# Antibody variants against rice glycine cleavage H protein

The target is mitochondrial glycine cleavage system H protein from Oryza sativa subsp. indica.

Target sequence: STVLDGLKYSSSHEWVKNDGSVATIGITDHAQGHLGEVVFVELPEAGAKVSQGGAFGNVESVKATSDINSPISGEVVEVNDKLSETPGLINSSPYEDGWMIKVKPSSPSELDALLDPAKYTKHCEEEDAH

Starting Fv, numbered sequentially along each chain: VH: EVQLVQSGAEVKKPGSSVKVSCKASGGIFSDFDISWVRQAPGQGLEWMGVINVVYGTANYAQKFQGRVTITADESTSTAYMELSSLRSEDTAVYYCARRAINLLAEDKTTYWGQGTLVTVSS VL: NFMLTQPHSVSESPGKTVTISCTRSSGKYRLISVQWYQQRPGSAPTTVIYDYDKRASGVPDRFSGSIDSSSNSASLTISGLKTEDEADYYCQSDDVNGQSWVFGGGTKLTVL

In silico complex, binder last:
């Protein structure tokens, strides 16, 4: 699986791309690979509040249904509406077309608690070794 | 295997505080949320609050806001619940409960501690 | 916020089937946010069903869970009822914001 430089990661397999004023959030290539084919996703509406570590939506694959947790606190400013019709974008393009929400961070220092690419890679290796 | 072992029973006077511990084993502690739930004699289950272990952030039920503090110590795999300004109606068994937050977790079972009886009497 | 309503008690004979309902007062159930717990007298709760229909490890397959969206109700069904099934049963669901738990009032199951 691919781990991109320039992103921050949660131990629960969500990624964050922070562009200064808005942060984009999705699930990682590692997560989509382990979940299998995604058939449904439930996302919040713009204006919703999210909390670091709190669920903002869920993803359903052929294997399982799981909550998706926000790596940061803030207000949802954009939701990827394409995922309701084409949830497989999460599988084919997890870091680009498969993004889920964009959030205006309310506490930017929360990014410091997230994993950099090297630490996230090690986390995935530890989970797989279990 | 998952185990949650709580501290022992306590007898407290009204107006004092109690701090109950919950030591978790099995799995990676930061992969879980820890909730605290109490049960007064003959009553149902009442949720008090939750802590996200990896971030150290807690959320509390409105009823307990201002009286409860939930914390976690990742180095000892132990969560704590402290309830202040105790009254006789706080007499209850206090449980910790653990649930996976990792979206890849295969076992999403809620696991419960054995319970801690707190008796508040004058 | 919402409430979860369970019958106060149910009873049925050994070998029969019982269903315990859990009706949500507002908003729709999310599939993965429904849990069922069993509690015997003097004991801590244990999970029997998570994610609305998944059995916890060690739980016999005569326990099953379901959701009926038309009645906004979750159900725990116990077939082949045994006297050891006599316990209190609680349903639980998460608030829509995902940060808080709501319990049903509990159902006392008697096996006669």
């Amino acid at each position: 699986s691919t781990v991109l430089d320039g992103l921050k990661y949660s131990s629960s397999h969500e990624w964050v791309k922070n562009d200064g004023s808005v942060a984009t959030i999705g699930i990682t290539d590692h997560a989509q690979g382990h979940l299998g084919e995604v058939v449904f996703v439930e996302l919040p509406e713009a204006g919703a509040k999210v909390s670091q570590g709190g669920a903002f939506g869920n993803v359903e694959s052929v294997k399982a249904t799981s909550d998706i947790n926000s790596p940061i606190s803030g207000e949802v400013v954009e939701v990827n509406d394409k995922l309701s019709e084409t949830p497989g974008l999460i599988n084919s393009s997890p870091y680009e077309d498969g993004w889920m929400i964009k959030v205006k961070p309310s506490s930017p220092s929360e990014l410091d608690a997230l994993l950099d690419p090297a630490k996230y890679t090690k986390h995935c290796e530890e989970e797989d070794a279990h | 295997e998952v185990q949650l072992v709580q501290s022992g029973a306590e007898v407290k006077k009204p107006g004092s505080s109690v701090k109950v511990s919950c030591k978790a084993s099995g799995g990676i502690f930061s992969d879980f949320d820890i909730s605290w739930v109490r049960q007064a004699p003959g009553q149902g289950l009442e949720w008090m609050g939750v802590i996200n272990v990896v971030y150290g952030t807690a959320n509390y039920a409105q009823k307990f806001q201002g009286r409860v503090t939930i914390t976690a110590d990742e180095s000892t795999s132990t969560a704590y619940m402290e309830l202040s300004s105790l009254r006789s109606e706080d007499t209850a068994v206090y449980y910790c409960a653990r649930r996976a937050i990792n979206l890849l977790a295969e076992d999403k079972t809620t696991y419960w501690g054995q319970g801690t009886l707190v008796t508040v009497s004058s | 916020n919402f409430m979860l309503t369970q019958p106060h008690s149910v009873s049925e004979s050994p070998g029969k089937t019982v269903t315990i309902s859990c009706t949500r007062s507002s908003g729709k159930y999310r599939l993965i946010s429904v849990q069922w717990y069993q509690q015997r007298p003097g004991s801590a709760p244990t999970t029997v069903i998570y994610d609305y229909d998944k059995r916890a490890s060690g739980v016999p397959d005569r326990f099953s869970g379901s959701i009926d969206s038309s009645s906004n109700s979750a159900s725990l069904t116990i077939s082949g009822l045994k006297t050891e099934d006599e316990a209190d049963y609680y349903c639980q669901s998460d608030d829509v914001n995902g940060q808080s738990w709501v319990f049903g009032g509990g159902t006392k199951l008697t096996v006669l």

All structures and binding effects here are computational predictions, not measurements.

## CDR-H1, CDR-L1 and other loops

Heavy-chain S30R replaces a serine grazing target S11, and light-chain I32R an isoleucine against target T65, S66 and D67. The variant is predicted to be affinity-preserving, so the start remains the running best. The arginines hydrogen-bond to target H123 and T65, respectively, but lost packing may offset this.

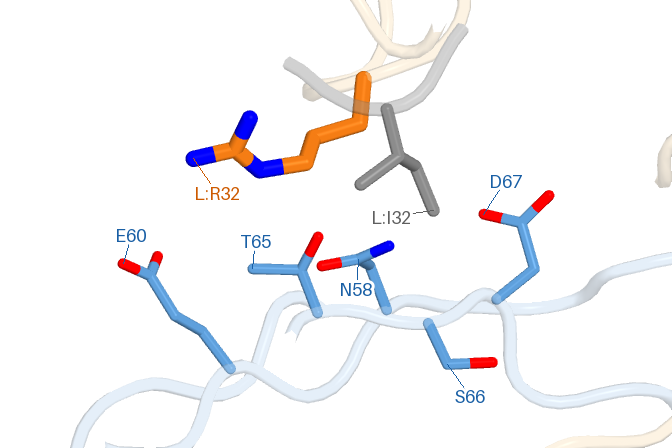
Light-chain I32R (old side chain gray, new orange) with target T65, S66 and D67 (blue). Only one of the repeated predictions is pictured each time, with dashes for its possible hydrogen bonds; the text counts only contacts that most of the models share.

Heavy-chain I101Q and K108Y alter residues hydrogen-bonded to target N69 and T65/S66; light-chain I32Y and Q99Y alter those against target T65–D67 and G54. The modelled complex holds together less tightly than the running best. Light-chain Y99 gains backbone bonds along target K49–S51, but the other tyrosines give up target T65, possibly a greater cost.

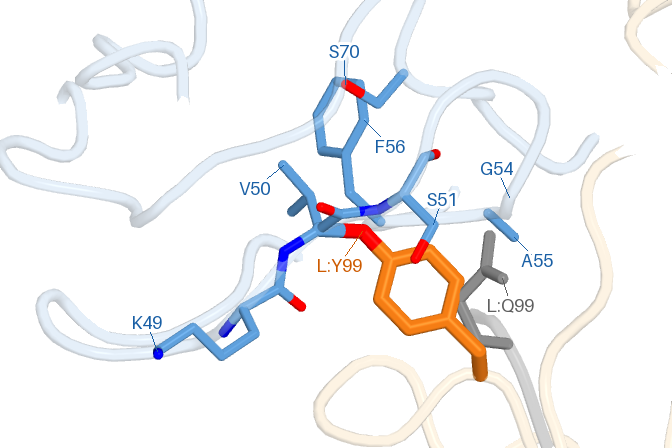
Light-chain Q99Y with target K49, V50, S51 and G54.

Heavy-chain D31Y, Y55Q and L104D accompany light-chain R30K. On the target, the original aspartate sits near E127, the tyrosine covers Q52, G53, A113 and L114, the leucine meets H13, A31, H34 and L35, and the arginine pairs with D67. What these swaps do to predicted binding is weaken it greatly. No reliable pose emerges, though placing a charge against a largely nonpolar patch is a plausible cause.

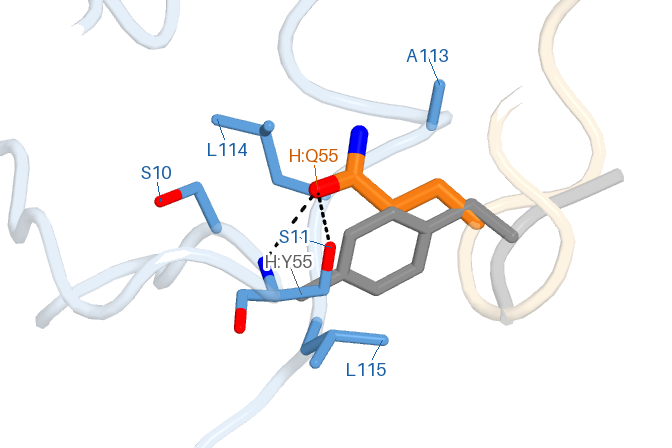
Heavy-chain Y55Q with target S10, A113 and L114.

Light-chain Y29G and S33N replace residues without lasting target contacts. Versus the running best, this variant is predicted to be the stronger binder, and both swaps carry forward. Light-chain N33 hydrogen-bonds to target D67, light-chain G29 grazes target E42, and CDR-H2 gains bonds to the target's Q52–G53 backbone. Either swap could help the antibody settle.

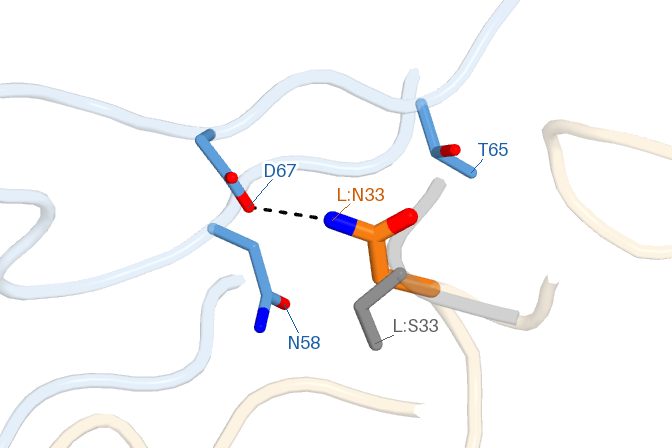
Light-chain S33N with target N58, T65 and D67.

## CDR-H3, CDR-L3 and their surroundings

Heavy-chain N102D changes a residue hydrogen-bonded to target S11 and E127, while light-chain V96I changes one against target E42, F56 and G57. The pair is expected to leave binding about as is and is dropped. The aspartate bonds to target H13 and the isoleucine reaches target P44, gains perhaps cancelled by repulsion from target E127.

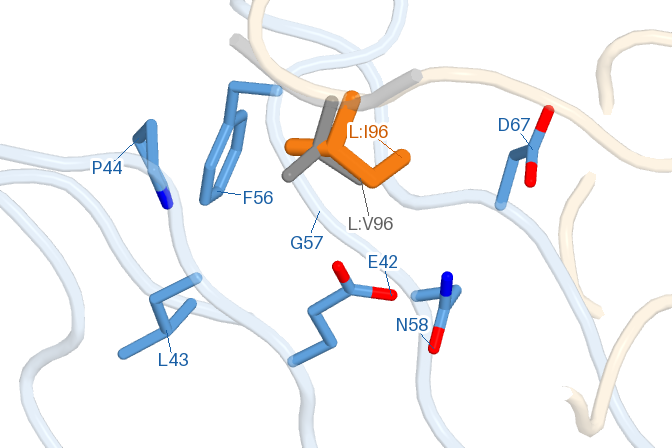
Light-chain V96I with target E42, P44 and F56.

The binder is next changed by heavy-chain Y55I and R99K, where the tyrosine spans target Q52, G53, A113 and L114 and the arginine brushes target D67. What follows for predicted binding is impairment. The lysine forms a salt bridge with target D67, but the isoleucine retains only target Q52, suggesting that the ring's reach matters more.

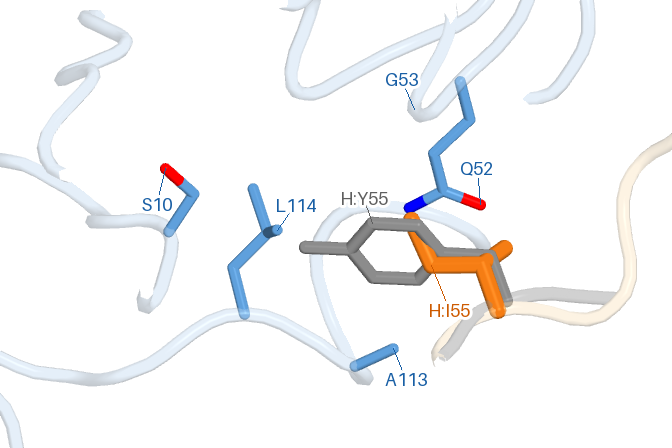
Heavy-chain Y55I with target Q52, G53, A113 and L114.

Heavy-chain N59D replaces a residue skimming target S51, and light-chain R30Y one resting on target F40. The variant is computed to be affinity-preserving and is not kept. The new side chains hydrogen-bond to target S51 and E60, respectively, while light-chain Q99 loses bonds to the target backbone, possibly an even trade.

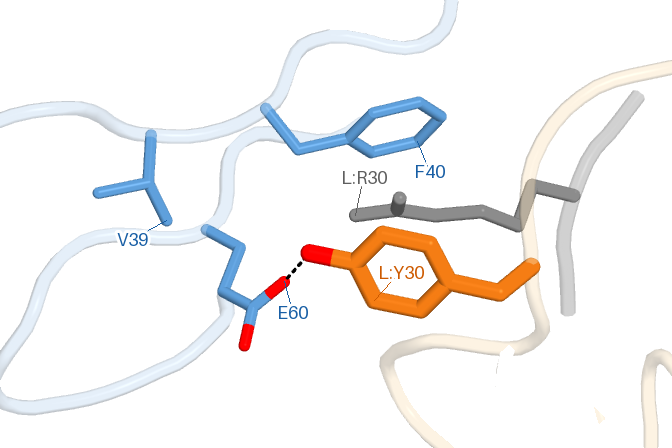
Light-chain R30Y with target V39, F40 and E60.

Light-chain D94K reverses a negative charge close to target D67. The modelled complex is slightly tighter than the running best, and the swap carries forward. The lysine lies against target D67 and forms a salt bridge, probably turning repulsion into attraction.

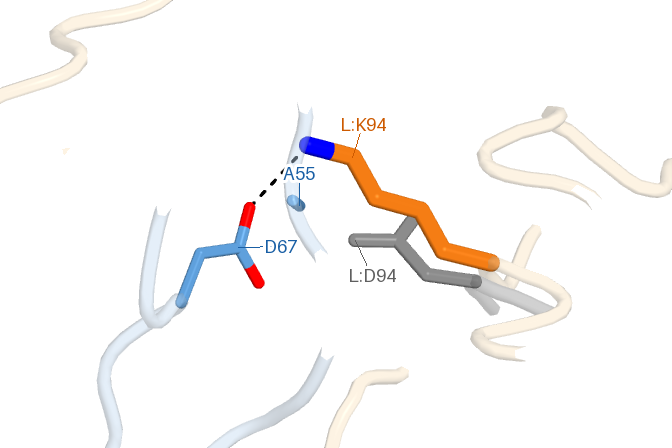
Light-chain D94K with target A55 and D67.

Heavy-chain L103I reshapes a residue that nestles among target H13, I27, A31 and L35 and bonds through its backbone to target S66. Its predicted effect is to leave binding much as it is, so leucine stays. Isoleucine keeps that packing and makes a backbone bond to target S12 instead, suggesting that the pocket accepts either hydrophobic shape.

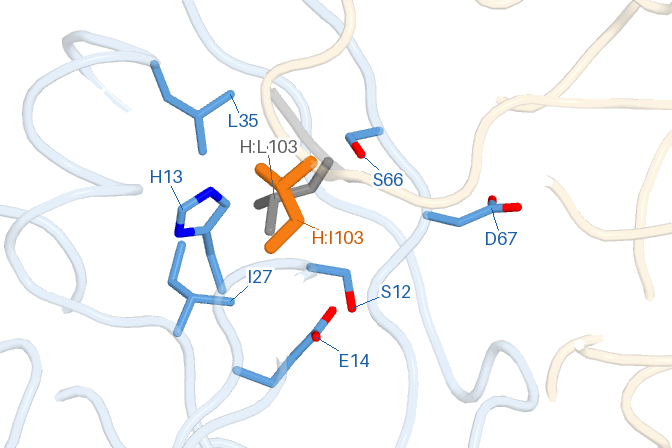
Heavy-chain L103I with target S12, H13, I27 and L35.

Heavy-chain I101T comes with light-chain Y52N, K94L and G98H. Beforehand, the isoleucine's backbone bonds to target N69, the tyrosine bonds to target E60, the lysine pairs with target D67, and the glycine has no stable contact. Versus the running best, this variant is predicted to be the slightly stronger binder, and all its swaps carry forward. The threonine keeps the backbone bond, the asparagine bonds to target T65, the leucine meets target A55, and the histidine finds no steady partner. No swap can be credited alone, but the lysine's salt bridge appears dispensable.

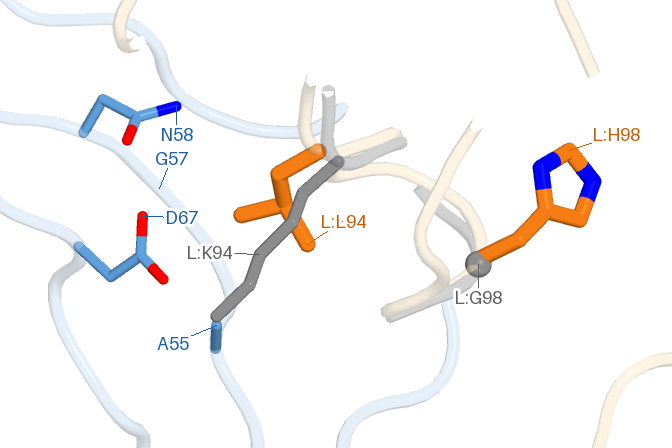
Light-chain K94L and G98H with target A55 and D67.

Heavy-chain N59T, N102T and L103N join light-chain Q99V. In order, the old residues graze target S51, bond to target S11 and E127, contact target H13, I27 and L35, and bond to the target backbone at S51, G54 and A55. The set is expected to weaken binding greatly. Heavy-chain T59 bonds to target S51, but heavy-chain T102 and light-chain V99 lack their predecessors' hydrogen bonds, and heavy-chain N103 trades the leucine's packing for contacts with target S12 and I68. These losses probably compound.

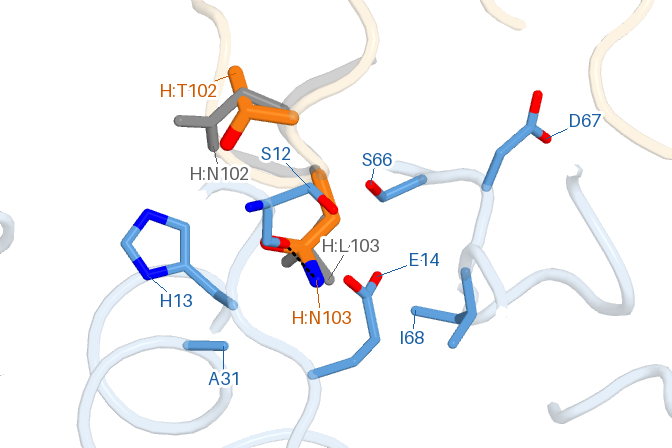
Heavy-chain L103N and N102T with target S12, H13, S66 and I68.

## CDR-H2 and the light-chain loops

The binder is changed by light-chain I32V, at a residue touching target F40, E42, N58 and T65. No net effect on binding is predicted, and isoleucine stays. Valine retains only target F40 and N58, so the additional reach may matter little.

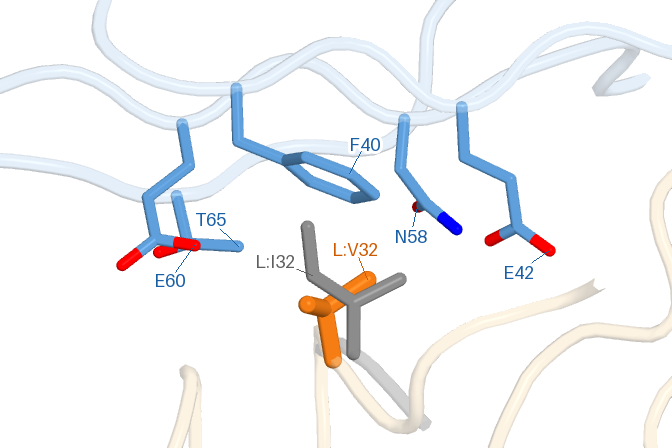
Light-chain I32V with target F40, E42, N58 and T65.

Heavy-chain Y55K replaces the ring over target Q52, G53, A113 and L114, and light-chain R30V the arginine on target F40. The variant is predicted to be affinity-lowering. The valine adds target E42 and the lysine bonds to target S12, but contact with target A113 and L114 disappears, again suggesting that the ring is valuable.

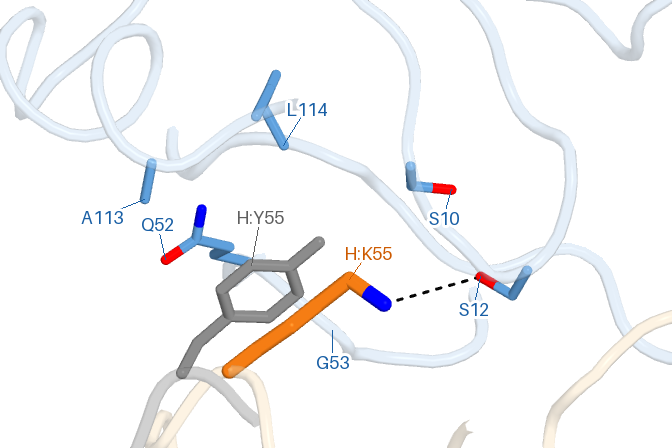
Heavy-chain Y55K with target S12, Q52, A113 and L114.

Light-chain V96I, now alone, enlarges a valine against target E42, P44, F56 and G57. The modelled complex is about as tight as the running best, and valine stays. Isoleucine touches the same residues, so its extra carbon apparently adds little.

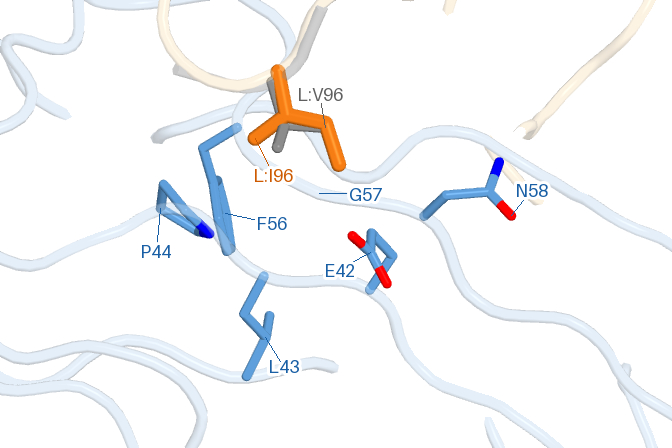
Light-chain V96I with target E42, P44, F56 and G57.

Heavy-chain V54L lengthens a residue with no persistent target contact. What it does to predicted binding is strengthen it slightly, and it is kept. Leucine only brushes target S11, which does not explain the gain. The effect may be indirect, as heavy-chain N59 now bonds to target S51 and light-chain W101 meets target D67.

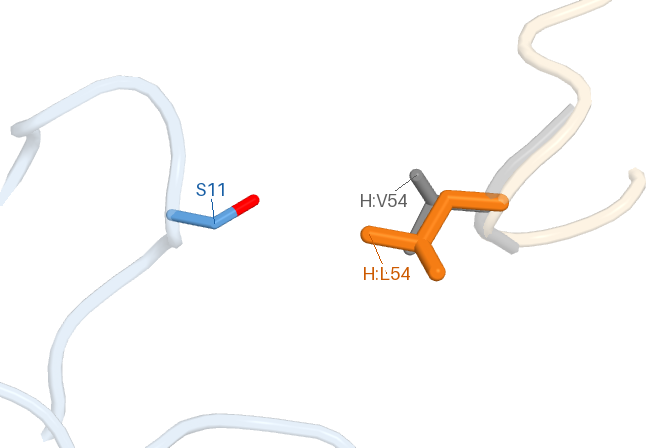
Heavy-chain V54L with target S11.

## The whole interface

The overall best carries heavy-chain V54L and I101T with light-chain Y29G, S33N, Y52N, D94L and G98H. Its interface is confidently modelled, and it is predicted to bind far better than the start.

Final sequence: VH: EVQLVQSGAEVKKPGSSVKVSCKASGGIFSDFDISWVRQAPGQGLEWMGVINVLYGTANYAQKFQGRVTITADESTSTAYMELSSLRSEDTAVYYCARRATNLLAEDKTTYWGQGTLVTVSS VL: NFMLTQPHSVSESPGKTVTISCTRSSGKGRLINVQWYQQRPGSAPTTVIYDNDKRASGVPDRFSGSIDSSSNSASLTISGLKTEDEADYYCQSLDVNHQSWVFGGGTKLTVL

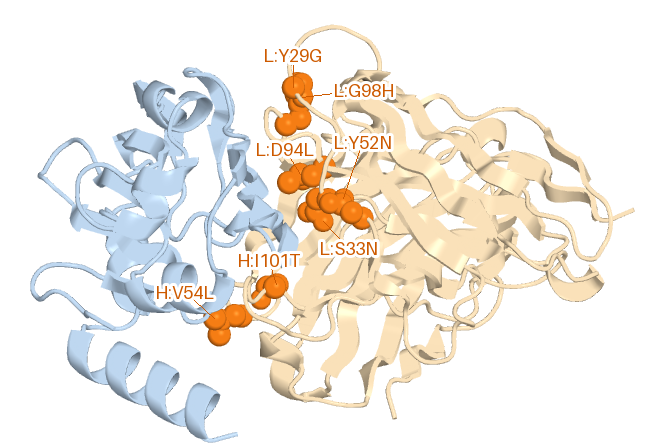
The final complex, with the target pale blue, the binder pale orange and side chains that differ from the start as orange spheres.

On the heavy chain, the predictions favor hydrophobic residues against the target's H13, I27, A31 and L35 patch: leucine or isoleucine at 103 and leucine at 104. They also favor tyrosine at heavy-chain 55, spanning target Q52 and G53 to A113 and L114. Heavy-chain N102 and K108 supply hydrogen bonds alongside this packing.

On the light chain, they favor N33, together with G29, for bonding to target D67, and leucine or lysine over aspartate at 94. Valine or isoleucine suits light-chain 32 and 96, while light-chain Q99 bonds to the target backbone.

The predictions argue against an acidic residue beside target D67, polar replacements at heavy-chain 103 or 104, and removal of the heavy-chain Y55 ring, although the heavy-chain cautions rest on variants with several swaps. An added hydrogen bond often brings no predicted gain when existing contacts are lost.